# Designing a minibinder against TsaE

A tryptophan on a loop is the most distinctive residue of this site on TsaE, a tRNA threonylcarbamoyladenosine biosynthesis protein from Bacillota. Around it lie prolines, a leucine, other aromatic rings and several acidic side chains.

Target sequence: MAETVYCADTAATETLGRNLGALCREGDVFLLNGDLGTGKTCLVTAASTALGVDPQEVTSPTFSLMNVYHGKTLNIKHFDLYRINWPEELEDIGFSEYAGGDGVTFIEWAELFPDYMPEENLELKFTRKGEGREVELLPHGRRYEELARALLAPKGREG

Starting binder, 88 residues: QSPEEILFEMLKENWLAFRRGREIPNVDENAARMIELIRKILEEDPEMKERFKRVFRRRARFLKKKIDTSPSAKAFYEIILRLLEALQ

Here is the predicted structure of the unmutated complex.
Amino acid sequence: MAETVYCADTAATETLGRNLGALCREGDVFLLNGDLGTGKTCLVTAASTALGVDPQEVTSPTFSLMNVYHGKTLNIKHFDLYRINWPEELEDIGFSEYAGGDGVTFIEWAELFPDYMPEENLELKFTRKGEGREVELLPHGRRYEELARALLAPKGREG
Amino acid sequence: QSPEEILFEMLKENWLAFRRGREIPNVDENAARMIELIRKILEEDPEMKERFKRVFRRRARFLKKKIDTSPSAKAFYEIILRLLEALQ
Repeated sequence: MAETVYCADTAATETLGRNLGALCREGDVFLLNGDLGTGKTCLVTAASTALGVDPQEVTSPTFSLMNVYHGKTLNIKHFDLYRINWPEELEDIGFSEYAGGDGVTFIEWAELFPDYMPEENLELKFTRKGEGREVELLPHGRRYEELARALLAPKGREG
Repeated sequence: QSPEEILFEMLKENWLAFRRGREIPNVDENAARMIELIRKILEEDPEMKERFKRVFRRRARFLKKKIDTSPSAKAFYEIILRLLEALQ
């Protein structure tokens, strides 16, 4: 069952990202869908930082198509598919080899190539809501159902 | 803007409409416009015909799984089938 998280501001999006990063395991795949400026890269930066990446290294891969960041125990592969036209370009950058392989994979604009995504993943749908953002969590597979539940579990602190 | 760029922008708009539960209007006009663009592309590069067939067949298989639960998937599926027919 899909659940939503309301992020009133950038700090809330960063908290969601840090919590997600803390739950990441080898092989995890996250689809980040939503319009430009809705916090997708912000979430990746926060998750990567929680995994030990220098936040200054995290940049949008809109033009490079893929960036790799080296965390403390996990590498992070960060894709942006917005500029890809031919699905064959995915093969040219090794998408099928890297998505769902070693490390953790974040894929922005995955909704443009749903027929090429790993079947099991956690999809995050970002939409503008009032002054903030609504992030809908759509788990596909048992791992991601458990991950989403853990992400939504009450914390001792707000945030 | 090249016919290829226009075609892929139209295809991406249809994917987004489907993924976001938005209506895809004017199936006939949408398909006819895309067919015209494909024909212009093939005039310059006929070997692209097999690339289009591979892409559209995969998309049709994916969309077919969704047509009973998504009117926009059904609309996009119908567009893709017409593109495939035109490529025969």

All structures and binding outcomes described here were computed, and none came from an experiment.

In the starting model, binder helices 1 and 3 met at the target's W86, and helix 1 ran on past the target's L112 and E111 toward D35. Each mutant was made from the current lead, initially the starting binder, and compared with it.

## E to S at position 47, R to F at 58, F to T at 62 and E to K at 85

Binder R58 hydrogen-bonded to the backbone of target D115 and lay against Y116, while binder F62 rested on target P114 and D115. Binder E47 and E85 had no lasting contacts.

The mutant was predicted to improve binding and became the current lead, carrying all four substitutions forward. F58 lay against target D115, T62 only grazed it, and the other two positions stayed clear. Binder W15 gained a hydrogen bond to the backbone of target E111. No substitution could be credited individually.

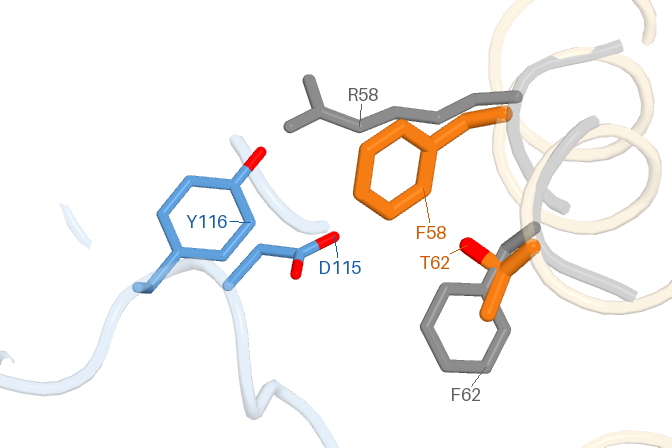
R to F at position 58 and F to T at 62 beside target D115 and Y116, with old side chains gray, new ones orange and target residues blue. Throughout, dashed lines are the polar contacts of just the one model drawn; only those that persist from model to model count as bonds in the text.

## F to R at position 8

Binder F8, on helix 1, lay against target N85 and W86. Arginine here was predicted to impair binding severely, and no reliable complex emerged. A flexible, charged side chain was probably a poor replacement for a nonpolar surface beside the tryptophan.

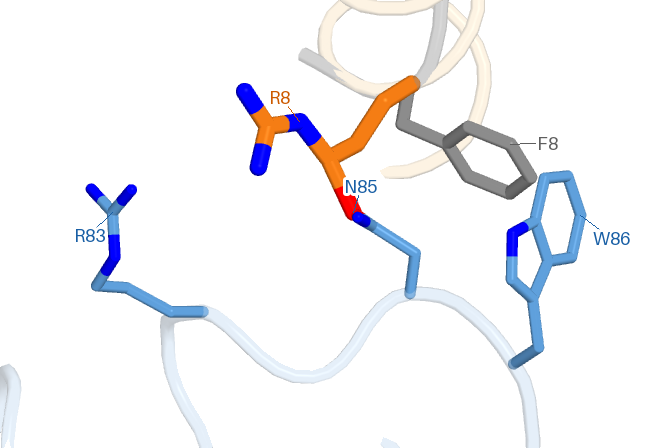
F to R at position 8, with target R83, N85 and W86.

## K to H at position 12 and R to Y at 54

Binder K12 hydrogen-bonded to target N85 and to the backbone of Y82 and I84. Binder R54 only brushed target E88.

This pair came out far behind in the prediction, with no dependable placement on the target. Histidine is shorter than lysine and usually uncharged, so it may have failed to serve the loop's hydrogen-bond acceptors, although the tyrosine could also have contributed.

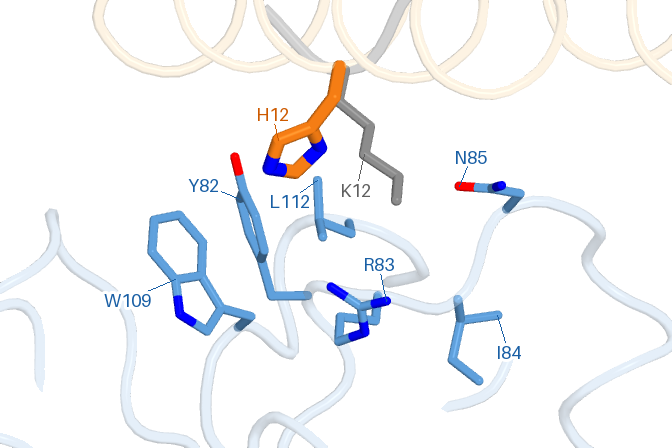
K to H at position 12, with target Y82, R83, I84, N85, W109 and L112.

## M to Q at position 48 and F to D at 52

Binder M48 and F52, on helix 3, both pressed against target W86. Replacing them was predicted to be very harmful.

Neither new residue kept a lasting contact. The hydrogen bond from binder E4 to target W86 also disappeared, as did the salt bridge from binder R51 to target E88. The polar pair probably stripped away part of the tryptophan's hydrophobic cover.

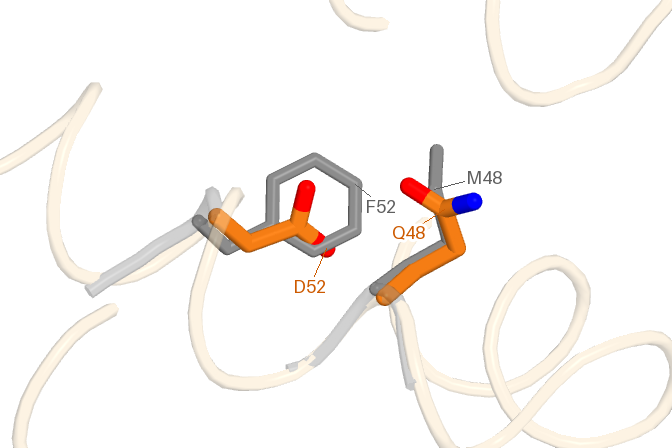
M to Q at position 48 and F to D at 52, with no target residue near enough to be drawn.

## L to F at position 16, R to M at 20, V to A at 55 and F to R at 58

Binder L16 sat against target W109, E111 and L112, and binder R20 touched G34 and formed salt bridges with D35 and E111. On helix 3, V55 touched target W86 and F58 touched D115.

The prediction put this mutant far behind, and its position on the target was uncertain. Methionine cannot form salt bridges, which offered one plausible cause among four simultaneous changes.

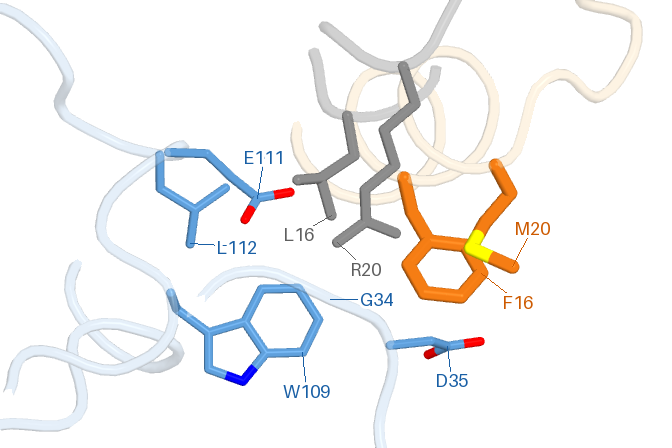
L to F at position 16 and R to M at 20, with target G34, D35, W109, E111 and L112.

## W to I at position 15

Binder W15 covered target L112 and P114 and hydrogen-bonded to the backbone of E111. The substitution was predicted to impair binding.

I15 reached only L112. Isoleucine lacks both the broad ring and the NH group of tryptophan, which likely explained the loss of the proline contact and the hydrogen bond.

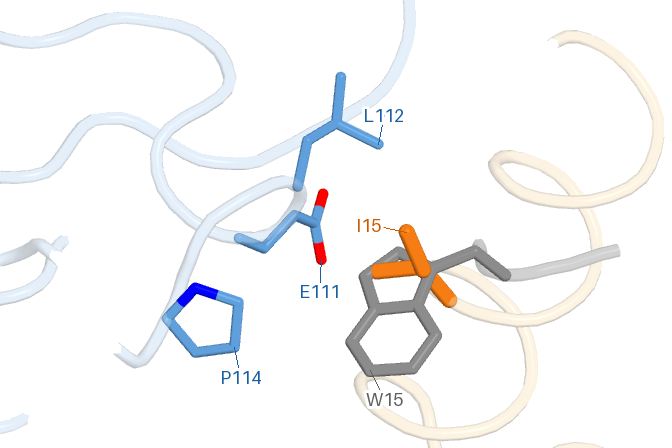
W to I at position 15, with target E111, L112 and P114.

## E to R at position 4

Binder E4 formed a hydrogen bond with target W86. With arginine in its place, the mutant came out behind in the prediction.

R4 found no regular partner, and binder K12 lost its hydrogen bonds to target I84 and N85. Glutamate can accept a hydrogen bond from the tryptophan's ring NH, whereas arginine's side chain is a donor, so the pairing was probably broken.

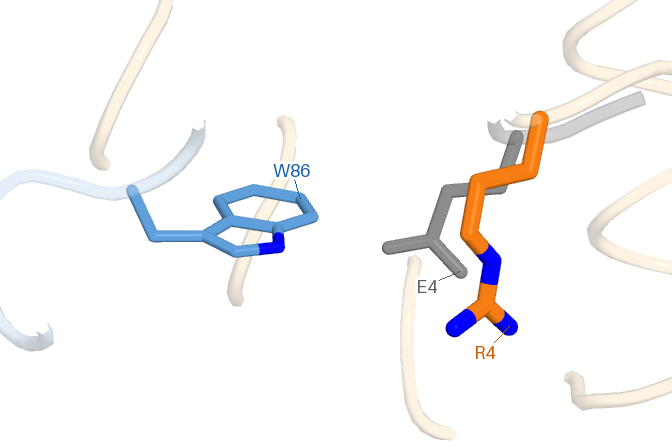
E to R at position 4, with target W86.

## R to A at position 19 and E to P at 23

Binder R19 rested on target P114, while binder E23 lay in a loop with no sustained target contact.

Together the substitutions were predicted to be helpful, and both entered the current lead. A19 just brushed target E111, P23 stayed clear, and binder R59 gained a contact with target F113. These contacts did not readily explain the gain. Proline may have stiffened the loop, but it was not tested alone.

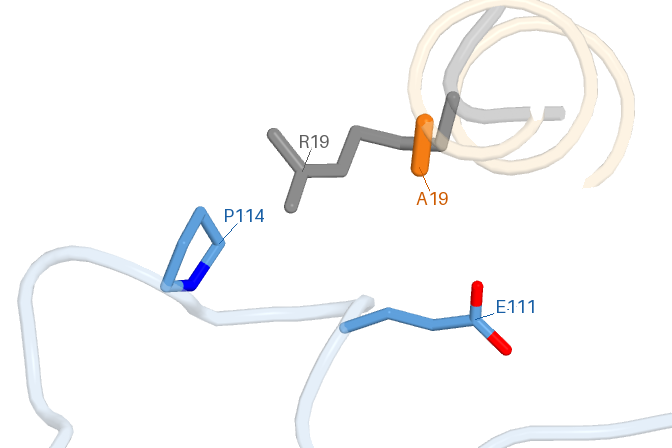
R to A at position 19, with target E111 and P114.

## R to M at position 51 and F to H at 58

Binder R51 lay along target W86 and formed a salt bridge with E88. Binder F58 now contacted target P87, D115 and Y116.

A large impairment of binding was predicted, and no trustworthy arrangement was found. Losing the salt bridge, making the ring at 58 smaller and more polar, or both could have been responsible.

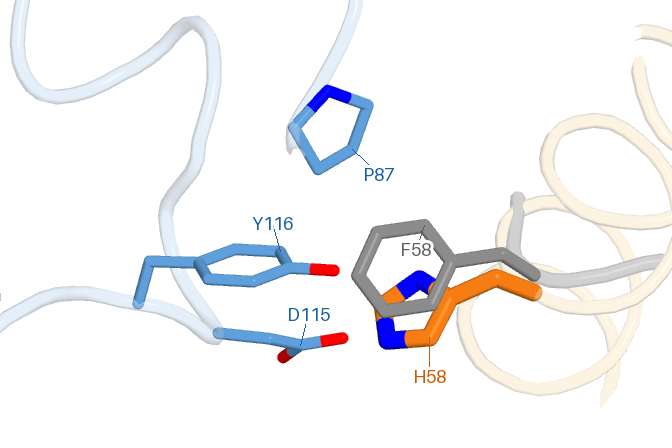
F to H at position 58, with target P87, D115 and Y116.

## L to A at position 16 and R to Q at 20

Binder L16 still touched target W109, E111 and L112, and binder R20 still paired with D35 and E111. This mutant fell far behind in the prediction.

A16 made only slight contact with W109, and Q20 with G34 and D35. The combination appeared to remove both hydrophobic packing and charge pairing from this end of helix 1.

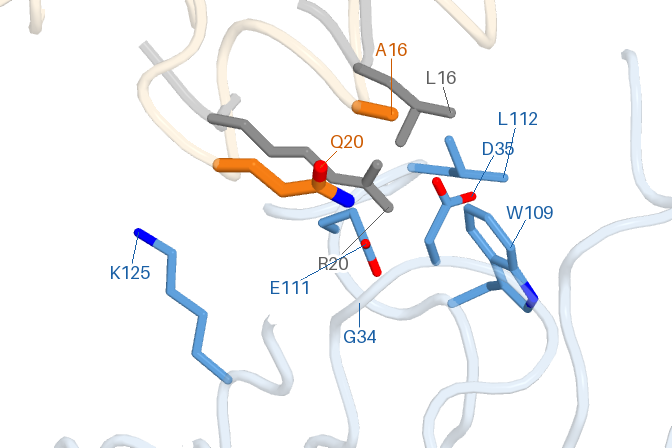
L to A at position 16 and R to Q at 20, with target G34, D35, W109, E111, L112 and K125.

## R to Q at position 20

Here only binder R20, the salt-bridge partner of target D35 and E111, was replaced. The substitution was predicted to be harmful, though less so than when combined with alanine at 16.

Q20 kept a hydrogen bond to E111, but a neutral amide apparently could not match a positive charge between two carboxylates. The milder loss also suggested that L16 made a contribution of its own.

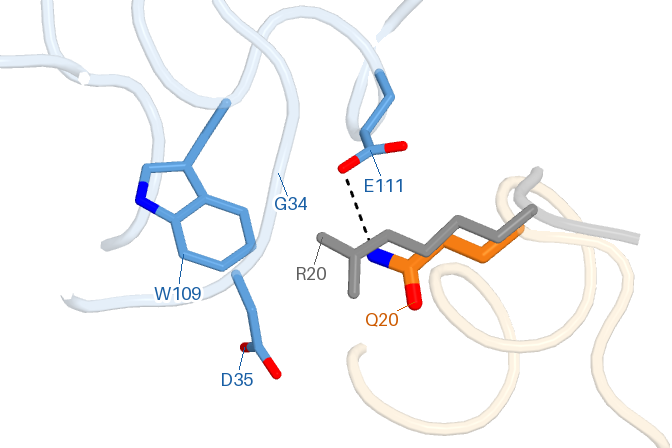
R to Q at position 20, with target G34, D35, W109 and E111.

## V to Y at position 55

Binder V55 touched target W86 and P87. Tyrosine came out ahead in the prediction and was kept in the current lead.

Y55 touched the same two residues, and binder K12 regained a hydrogen bond to the backbone of target I84. The larger aromatic face probably covered the tryptophan and proline more fully. Tyrosine also tends to suit a helix somewhat better than branched valine.

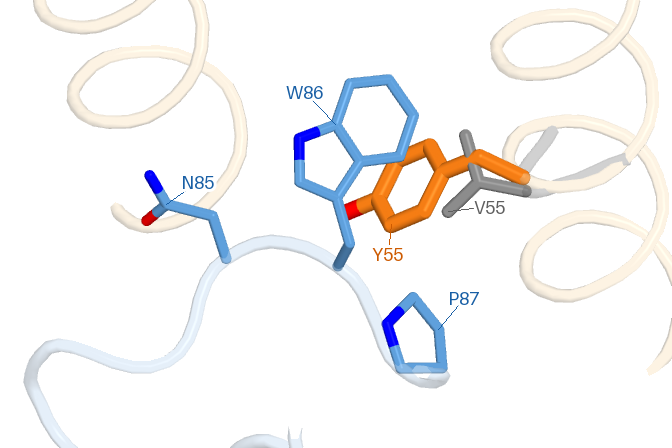
V to Y at position 55, with target N85, W86 and P87.

## L to F at position 16, A to G at 19, F to H at 52 and F to L at 58

On helix 1, L16 contacted target W109, E111 and L112, and A19 grazed E111. On helix 3, F52 contacted target W86, and F58 met P87, D115 and Y116.

The set was predicted to impair binding. F16 added target Y82 to its contacts and H52 stayed on W86, but G19 only skimmed K125 and L58 barely reached its three partners. Looser packing at 58 or a helix weakened by glycine were possible causes, neither of them isolated.

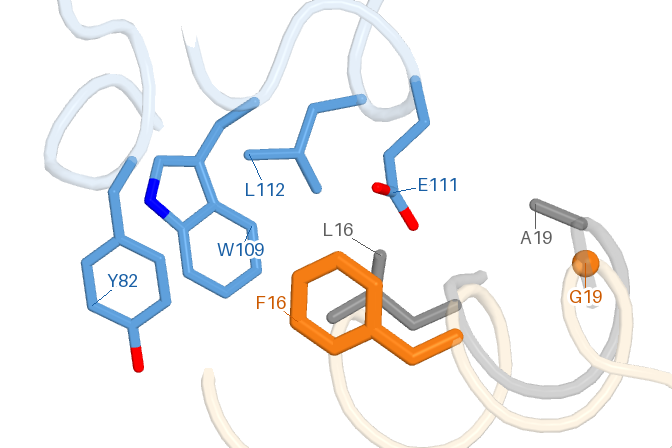
L to F at position 16 and A to G at 19, with target Y82, W109, E111 and L112.

## F to L at position 8

Binder F8 still lay against target N85 and W86. Leucine was predicted to be harmless but offered no clear gain, so the current lead kept phenylalanine.

L8 retained both contacts, although binder E4 lost its hydrogen bond and K12 lost two. Nonpolar packing here apparently did not require an aromatic ring.

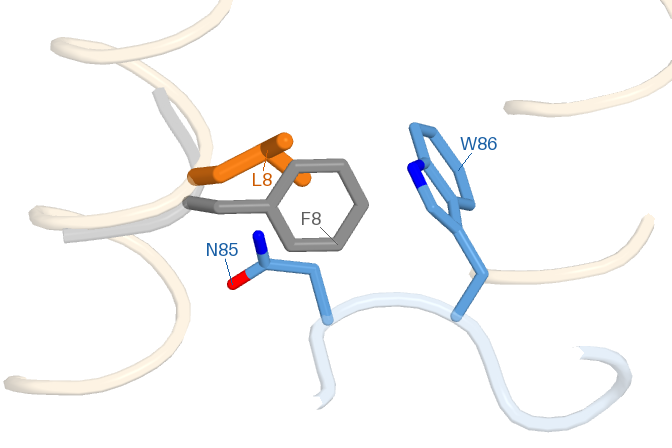
F to L at position 8, with target N85 and W86.

## T to A at position 62

In the current lead, binder T62 hydrogen-bonded to target D115. Alanine left predicted binding about the same and was not adopted.

A62 had no persistent contact, and binder F58 lost touch with D115. The hydrogen bond probably added little, as is common where water can supply the same interaction.

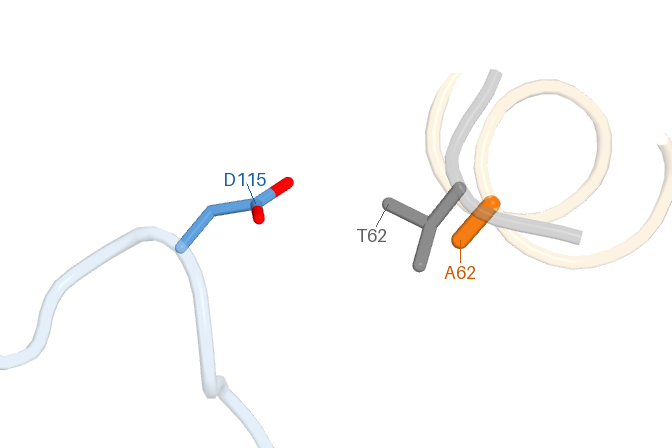
T to A at position 62, with target D115.

## F to Y at position 8

This substitution added a hydroxyl to the binder ring lying against target N85 and W86. It was predicted to be very harmful.

Y8 kept both contacts, and binder E4 and K12 lost the same hydrogen bonds as with leucine, so the contacts did not explain the difference. Taken with arginine and leucine, the result suggested that the position had little tolerance for a polar tip or extra length.

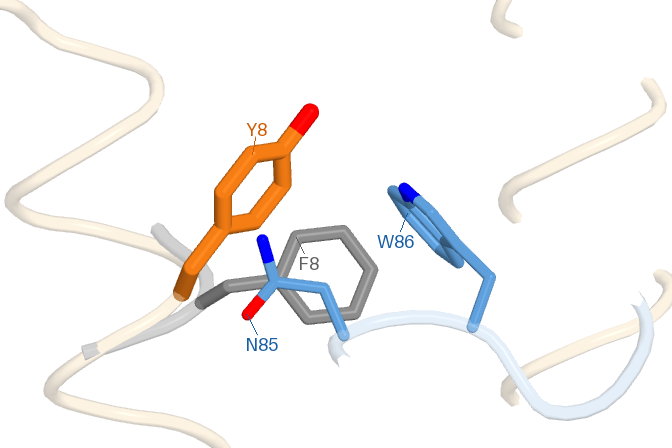
F to Y at position 8, with target N85 and W86.

## The final design and what the target favored

The best design was the mutant with V to Y at position 55, which also carried A19, P23, S47, F58, T62 and K85. It came out far ahead of the starting binder in the prediction, with a confidently modelled interface.

Final sequence: QSPEEILFEMLKENWLAFARGRPIPNVDENAARMIELIRKILEEDPSMKERFKRYFRFRARTLKKKIDTSPSAKAFYEIILRLLKALQ

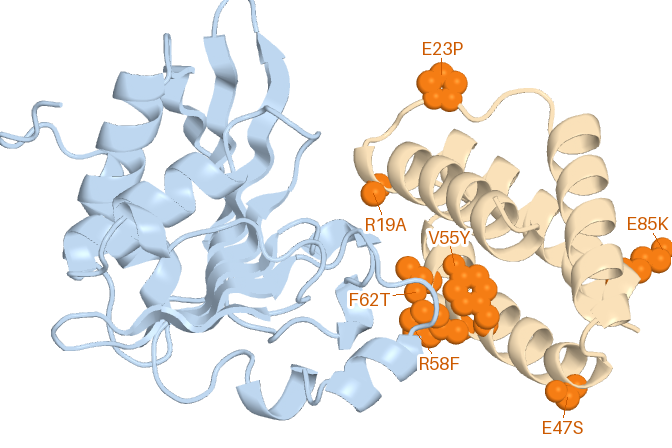
The whole final complex, with the target pale blue, the binder pale orange and side chains that differ from the start as orange spheres.

The predictions favored a largely hydrophobic enclosure for target W86: phenylalanine or leucine at binder position 8, tyrosine at 55, and M48 and F52 alongside, with E4 as a hydrogen-bond acceptor. Around target L112 they favored the binder's broad W15 and aliphatic L16, and between target D35 and E111, the positive charge of R20.

Binder K12 at the target's Y82 to N85 loop, R51 beside E88 and F58 against P87 and Y116 also seemed worth keeping, though they were only changed in combination. Position 62 was more forgiving.

The predictions argued against arginine or tyrosine at 8, charge reversal at 4, smaller side chains at 15 or 16, a neutral residue at 20, and a polar pair at 48 and 52.